Changing a minibinder against a clostridial GDSL-type esterase/lipase

The target is a GDSL-type esterase/lipase family protein from an unclassified Clostridium: MNIVCIGDSLTFGYGVNSNENWIHLVNSNLNLSLTNKGFNGDTTAGMLFRFYEDVTLNSPKYAFIMGGTNDFLLNYSVNNVIDNMESMLIEAKKNNIEVILGIQPAVIPQLANKYWMCSDYAKVNDRIQQYKNWLLTYSMQNSLIYINFYDVIQKSLLTYKENELYLDGIHLTSKGHKIMAETFITSLSSLK

The starting design is a 64-residue minibinder: MKTYEELFLEEIGHFFKYLERLYQRYVNNSDDDDDDGAEERFIEELKQLAEQVRPTFSRFLRRQ

In silico complex, binder last:
């Protein structure tokens, strides 16, 4: 079963070794073929621009699509992200590619302010949460598989400290990637 | 509905914004007295970024 994963640095695996990123870990534990098309710093507009080349031409059974964090870091609205996502969904449907929607984890504002430009990271999180609500509603209305990294990471923070799961307030540690891999595997186990 | 050229111009804009973010991360890390690897990390991040965008730019230019 062929899955192309298009996304940003959370898909690329910024800050961890290639054998530690969650896509590699899933490939090691399931008889699936995940192709990593994550680009560091990418927005949903950038993903849309390259969707044909990176996803459609590969003719996968599934496309896993997760993005929007960099859009919100650039202060784009939730509606702007939704518009780009809907364009990718239309392209996938035209080409008989099934879609799995990823719900990205939140950022950690104090860590992000320490390592990156000072910014209103709480506002970024407000937009991530609004976008999460759209992803959940859209997935249920269209019978799409979704993978809720947001909720799983938030729950894990009840047990682990922020710096055990986040490198810099935006990107995840190897432990965070392990949790993402387990979440992906668990979410797909219902496909039999 | 955005044209292919409009998407490309947005991508150029976003490329420069991300480069600015990488530079700010370098500045923040280079103030660490015991961290002499910040320059190497920044250079590697620039290399990765260039490798990401090269096919995107080539694809647009070939469609001119």
């Amino acid at each position: 079963m062929n899955i192309v994963c298009i996304g940003d640095s959370l898909t690329f695996g910024y800050g961890v070794n290639s054998n530690e990123n969650w896509i590699h870990l899933v490939n090691s534990n399931l008889n699936l073929s995940l192709t990593n098309k994550g680009f560091n710093g990418d927005t949903t507009a950038g993903m849309l621009f390259r969707f044909y080349e990176d996803v459609t031409l590969n003719s996968p059974k599934y496309a896993f699509i997760m993005g929007g964090t960099n859009d919100f870091l650039l202060n784009y609205s939730v509606n702007n992200v939704i518009d780009n996502m809907e364009s990718m969904l239309i392209e996938a449907k035209k080409n008989n590619i099934e879609v799995i929607l990823g719900i990205q984890p939140a950022v950690i504002p104090q860590l992000a302010n320490k390592y990156w430009m000072c910014s209103d990271y709480a506002k970024v999180n407000d937009r991530i949460q609004q976008y999460k609500n759209w992803l959940l509603t859209y997935s249920m209305q269209n019978s799409l598989i979704y993978i809720n990294f947001y909720d799983v990471i938030q729950k894990s923070l009840l047990t682990y400290k922020e710096n055990e799961l986040y490198l810099d307030g935006i990107h995840l540690t190897s432990k965070g990637h392990k949790i993402m891999a387990e979440t992906f595997i668990t979410s797909l186990s219902s496909l039999k | 509905m955005k044209t292919y050229e409009e998407l490309f111009l947005e991508e150029i804009g976003h490329f420069f914004k991300y480069l600015e973010r990488l530079y700010q991360r370098y500045v923040n890390n280079s103030d660490d007295d015991d961290d002499d690897g910040a320059e190497e990390r920044f250079i590697e991040e620039l290399k990765q970024l260039a490798e990401q965008v090269r096919p995107t730019f080539s694809r647009f230019l070939r469609r001119q």

The site on the target includes a hydrophobic patch at L48 and F49, a largely polar loop from N40 to T43, and a bulky cluster of Y115, W116 and M117. The binder lays two helices across it. Every structure and outcome here is computed, and nothing has been measured. Each round alters the running best, which is initially the starting design.

What comes of changing the binder from R to L at position 25, F to R at position 60 and R to A at position 63? Binder R25 hydrogen-bonds to target Y14, rests on W116 and forms a salt bridge with D168. Binder F60 and R63 only graze target F49 and Y52, respectively. The result is a large predicted loss, with no reliable placement of the binder. Losing the polar contacts at position 25 may contribute, but no change is tested alone.

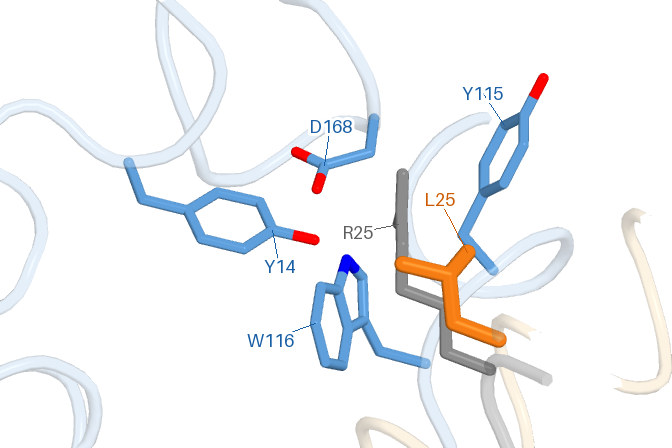
R to L at position 25, old side chain in gray and new in orange, with target Y14, Y115, W116 and D168 in blue. Dashes in these pictures mark polar contacts in a single prediction; the text counts only contacts that most of the models share.

What about Y to L at position 4, L to F at position 7 and T to F at position 56? All three original residues lie against target F49, and binder L7 also meets target L48. The modelled interaction gets much weaker, and no clear binding arrangement emerges. Since all the replacements are hydrophobic, this patch probably depends on shape as well as greasiness.

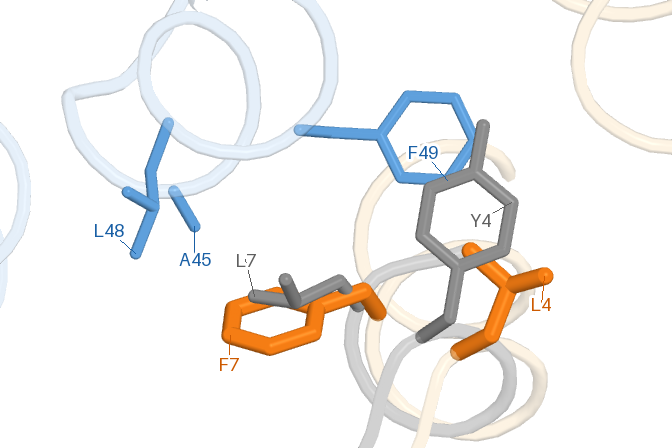
L to F at position 7 and Y to L at position 4, with target A45, L48 and F49.

How does the binder fare with E to Q at position 11, N to E at position 28 and Q to E at position 48? Binder E11 sits near the like-charged target D42, and binder N28 hydrogen-bonds to the backbone of target Y115 and W116. Binder Q48 touches target F12 and hydrogen-bonds to N40. The combination is predicted to be harmful. The new Q11 hydrogen-bonds to target D42 and the G46 backbone, but positions 28 and 48 lose their hydrogen bonds. Glutamate lacks an amide's hydrogen-bond donor, which may outweigh any relief at position 11.

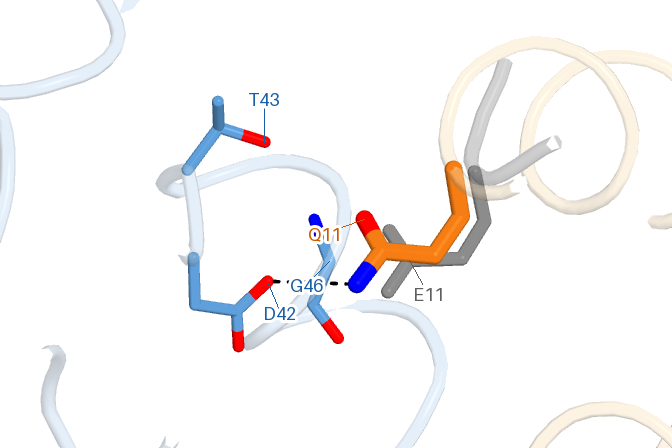
E to Q at position 11, with target D42, T43 and G46.

What follows from R to K at position 21 with N to A at position 28? Binder R21 hydrogen-bonds to target N70 and leans on W116 and M117, while binder N28 holds the target's backbone. The pair is predicted to destabilize the complex, and the binder's placement becomes uncertain. Alanine cannot make asparagine's side-chain hydrogen bonds, though either change could be responsible.

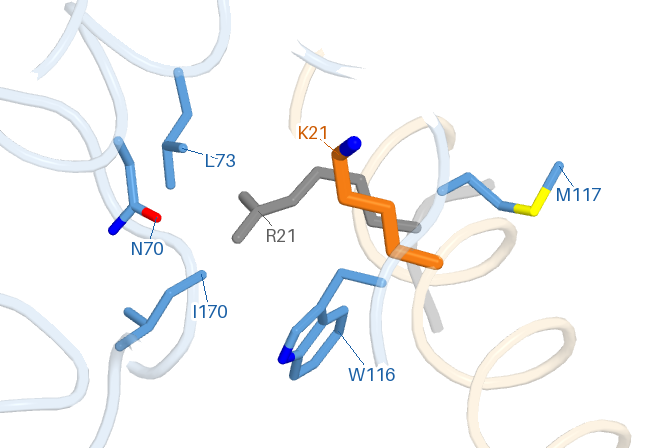
R to K at position 21, with target N70, W116 and M117.

Does D to E at position 33 matter? This binder loop residue has no lasting contact with the target. The prediction is about the same, so the starting design stays. Glutamate finds no steady partner either, which probably explains the indifference.

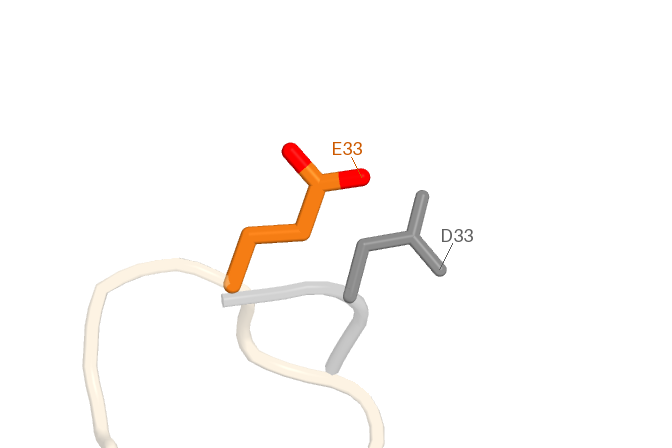
D to E at position 33, with no target residue near enough to draw.

What do Y to F at position 18 and L to M at position 22 do? Binder Y18 covers target N40 and G41, and binder L22 brushes target W116. The round brings a predicted loss. Both new side chains reach target Y14, but binder Q48 loses its hydrogen bond to target N40, and binder N28 trades a backbone bond to target W116 for one to K114. The added packing may come at the expense of polar contacts elsewhere.

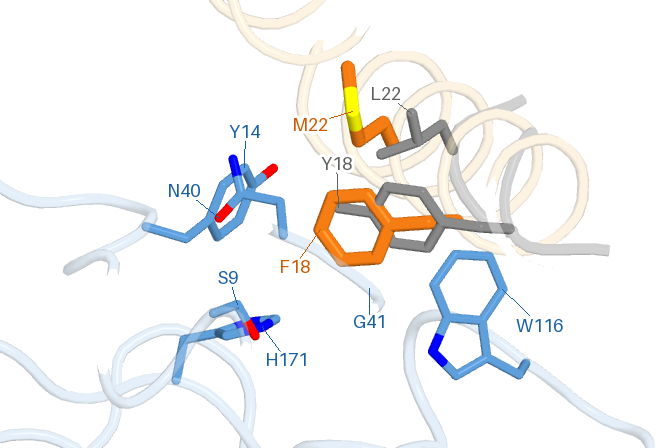
Y to F at position 18 and L to M at position 22, with target Y14, N40, G41 and W116.

What happens with R to E at position 25 alone? The arginine contacts target Y14 and W116 and pairs with D168. The modelled interaction gets weaker. Glutamate only skims target Y14, Y115 and W116, and binder N28, E45 and Q48 lose hydrogen bonding. A negative charge near target D168 probably unsettles this end of the interface.

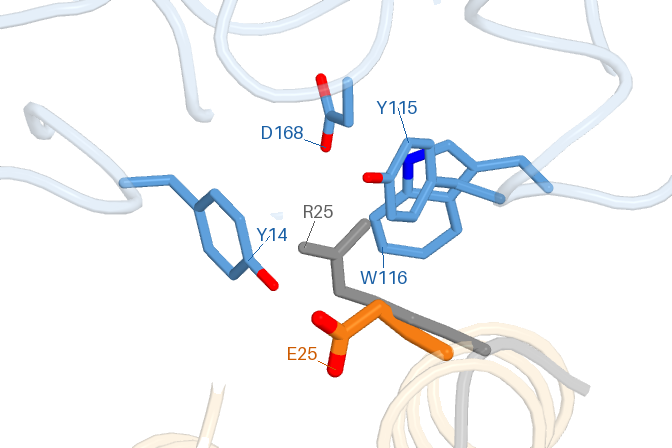
R to E at position 25, with target Y14, Y115, W116 and D168.

And L to V at position 7 with R to K at position 21? Binder L7 sits against target L48 and F49, and binder R21 engages target N70, W116 and M117. The predicted loss is large, and no convincing complex forms in the model. Valine may be too short for the patch, but the lysine has now appeared in two losing rounds and could share the blame.

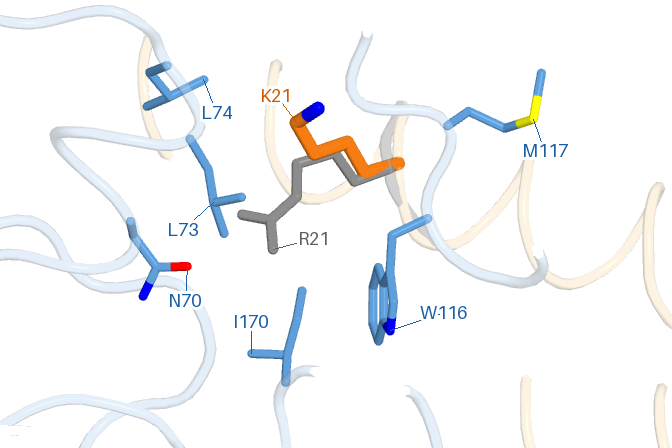
R to K at position 21, with target N70, L74, W116 and M117.

What is the effect of R to M at position 21 and D to L at position 32? Binder R21 bonds to target N70 and lies along W116 and M117, whereas binder D32 has no steady partner. Together the changes are predicted to stabilize the complex, and this becomes the running best. Methionine keeps the packing without the hydrogen bond, and leucine reaches target K114 and Y115. Nonpolar side chains seem to suit this cluster, though the credit cannot be divided.

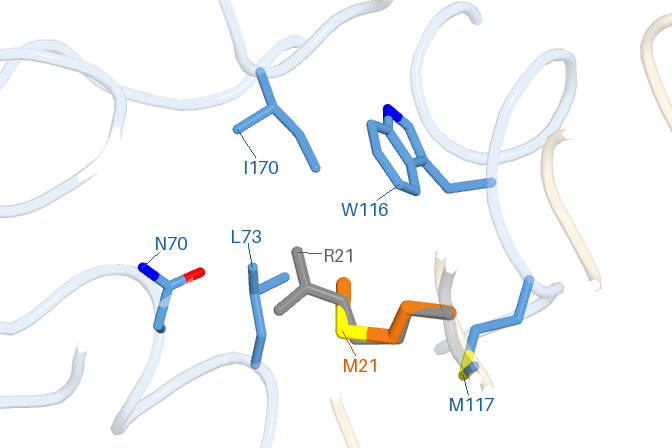
R to M at position 21, with target N70, W116 and M117.

How does this design take Y to M at position 18, Q to L at position 52 and R to H at position 62? Binder Y18 rests on target N40 and G41. Binder Q52 touches target F39 and N40, hydrogen-bonding to the latter's backbone, and binder R62 now pairs with target E53. The modelled interaction gets far weaker, leaving no trustworthy contacts to inspect. Removing both a ring and an amide from around target N40 is one plausible cause.

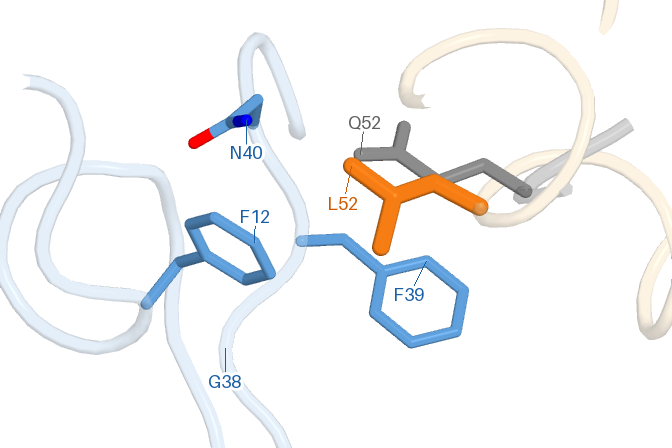
Q to L at position 52, with the variant overlaid on the earlier design's pose beside target F12, F39 and N40.

What about H to N at position 14, R to N at position 25 and N to R at position 29? Binder H14 hydrogen-bonds to target T43 and Y76 and touches L74. Binder R25 contacts target Y14, W116 and D168, and binder N29 grazes target Y115. This is a predicted gain, and all three changes carry forward. The new N14 keeps the hydrogen bonds, N25 bonds to the backbone of target Y115, and the new R29 lies on that tyrosine and takes over the salt bridge to target D168. The short amides may fit better, but no single change is isolated.

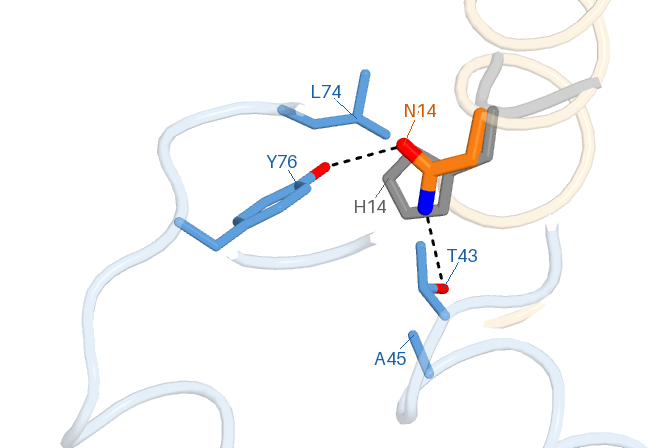
H to N at position 14, with target T43, L74 and Y76.

What does R to V at position 29 do? The arginine rests on target Y115 and pairs with D168. The change is predicted to be harmless but no improvement, so arginine stays. Valine keeps only the contact with target Y115, suggesting that the salt bridge adds little.

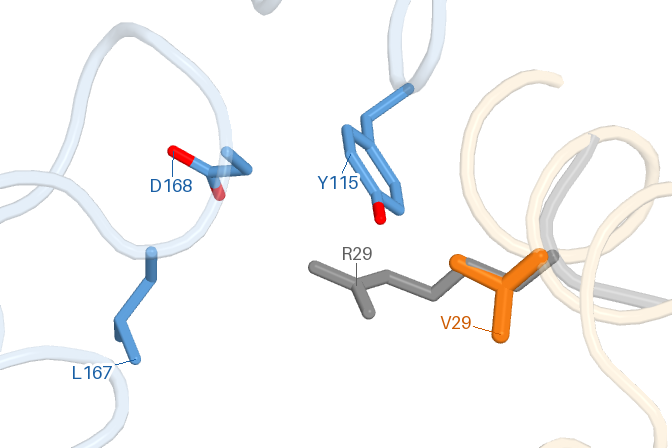
R to V at position 29, with target Y115, L167 and D168.

How does R to Y at position 59 turn out? Binder R59 lies across target F49, R50 and E53 and forms a salt bridge with D54. The change is predicted to be helpful and joins the running best. Tyrosine keeps those neighbours, and both touches and hydrogen-bonds to target D54. Its rigid ring probably offers a firmer packing surface, while its hydroxyl still gives the aspartate a partner.

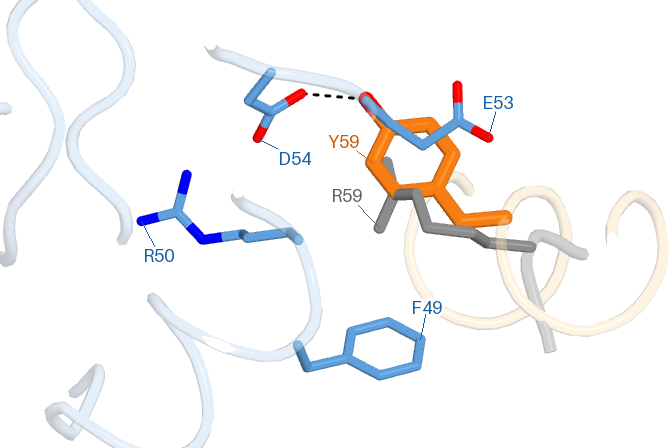
R to Y at position 59, with target F49, R50, E53 and D54.

What comes of F to Q at position 8? Binder F8 presses against target F49. The change is predicted to destabilize the complex severely. Glutamine still touches that ring, and binder E11 gains contacts, but binder Y59 loses its packing against target F49, R50 and E53. A polar amide is probably a poor substitute in this aromatic cluster, with effects that spread to the binder's second helix.

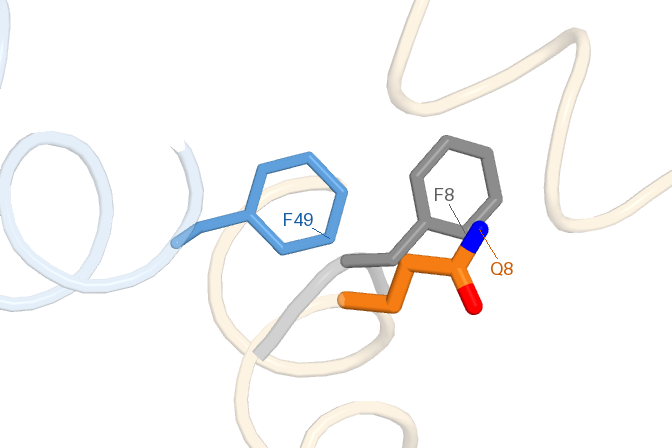
F to Q at position 8, with target F49.

What happens with R to K at both positions 29 and 62? In the running best's model, binder R29 touches target Y115, and binder R62 has no persistent contact. The modelled interaction is essentially unchanged, and neither change is kept. The lysines repeat that pattern, so neither position seems to need arginine specifically.

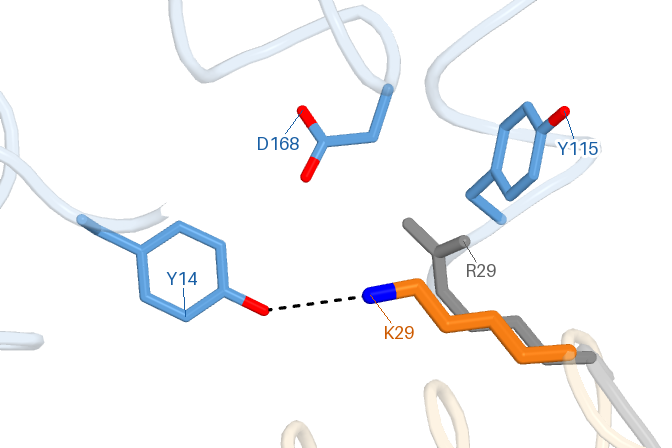
R to K at position 29, with target Y14, Y115 and D168.

How do E to T at position 11 and E to D at position 45 fare? Binder E11 touches target G46 close to the negative D42, and binder E45 packs against and hydrogen-bonds to target Y14. The modelled interaction gets stronger, and both changes are kept. Threonine still meets target G46, aspartate preserves the contacts with target Y14, and binder F15 now settles against target D42. Relief of charge repulsion is a plausible reason, though position 45 may contribute, and the earlier round with glutamine at position 11 shows that removing this charge does not guarantee a gain.

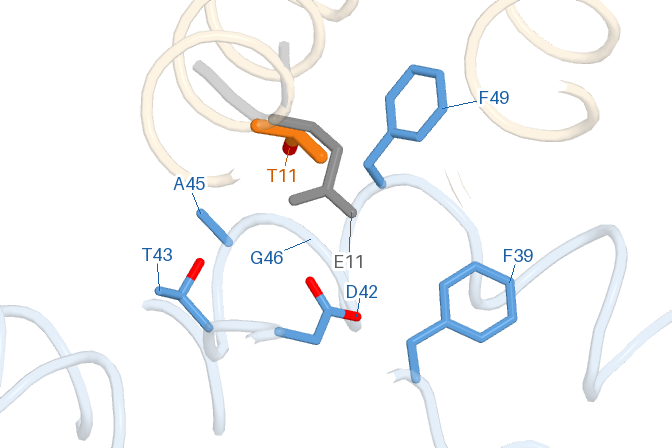
E to T at position 11, with target D42, T43 and G46.

Does F to Y at position 60 make a difference? Binder F60 now rests on target F49. There is no clear predicted gain or loss, so phenylalanine stays. Tyrosine makes the same contact, suggesting that the hydroxyl adds little, and a renewed salt bridge from binder R62 to target E53 brings no evident benefit.

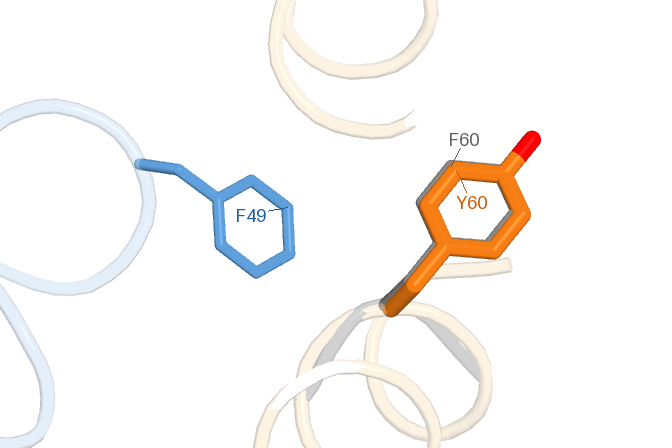
F to Y at position 60, with target F49.

The overall best design, a large predicted gain over the start, carries T11, N14, M21, N25, R29, L32, D45 and Y59: MKTYEELFLETIGNFFKYLEMLYQNYVNRSDLDDDDGAEERFIEDLKQLAEQVRPTFSYFLRRQ

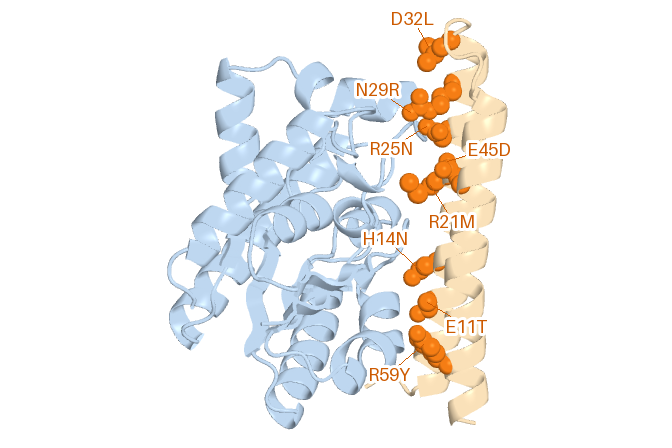
The whole final complex, with the target in pale blue, the binder in pale orange and side chains that differ from the start as orange spheres.

What, then, does this target want from a binder? The predictions favor a closely fitted, largely hydrophobic cover for target F49, supplied by binder Y4, L7, F8, T56, Y59 and F60. Single changes give the clearest support to phenylalanine at position 8 and tyrosine at position 59. Along the target's polar loop, the favored design has a small neutral residue at position 11, tyrosine at 18, and hydrogen-bonding amides at 14 and 52, while an acid at 45 bonds to target Y14. Against target K114 to M117, it places nonpolar side chains at positions 21 and 32 and backbone-bonding asparagines at 25 and 28. These preferences rest mostly on grouped changes and are less certain.

The predictions argue against a polar amide at position 8 or an acid at 25 and, more tentatively, against acids at 11, 28 and 48 or reshaping positions 4, 7 and 56 together. Positions 29, 33 and 62 tolerate some variation, and overall the models favor snug packing and well-placed hydrogen bonds over extra salt bridges.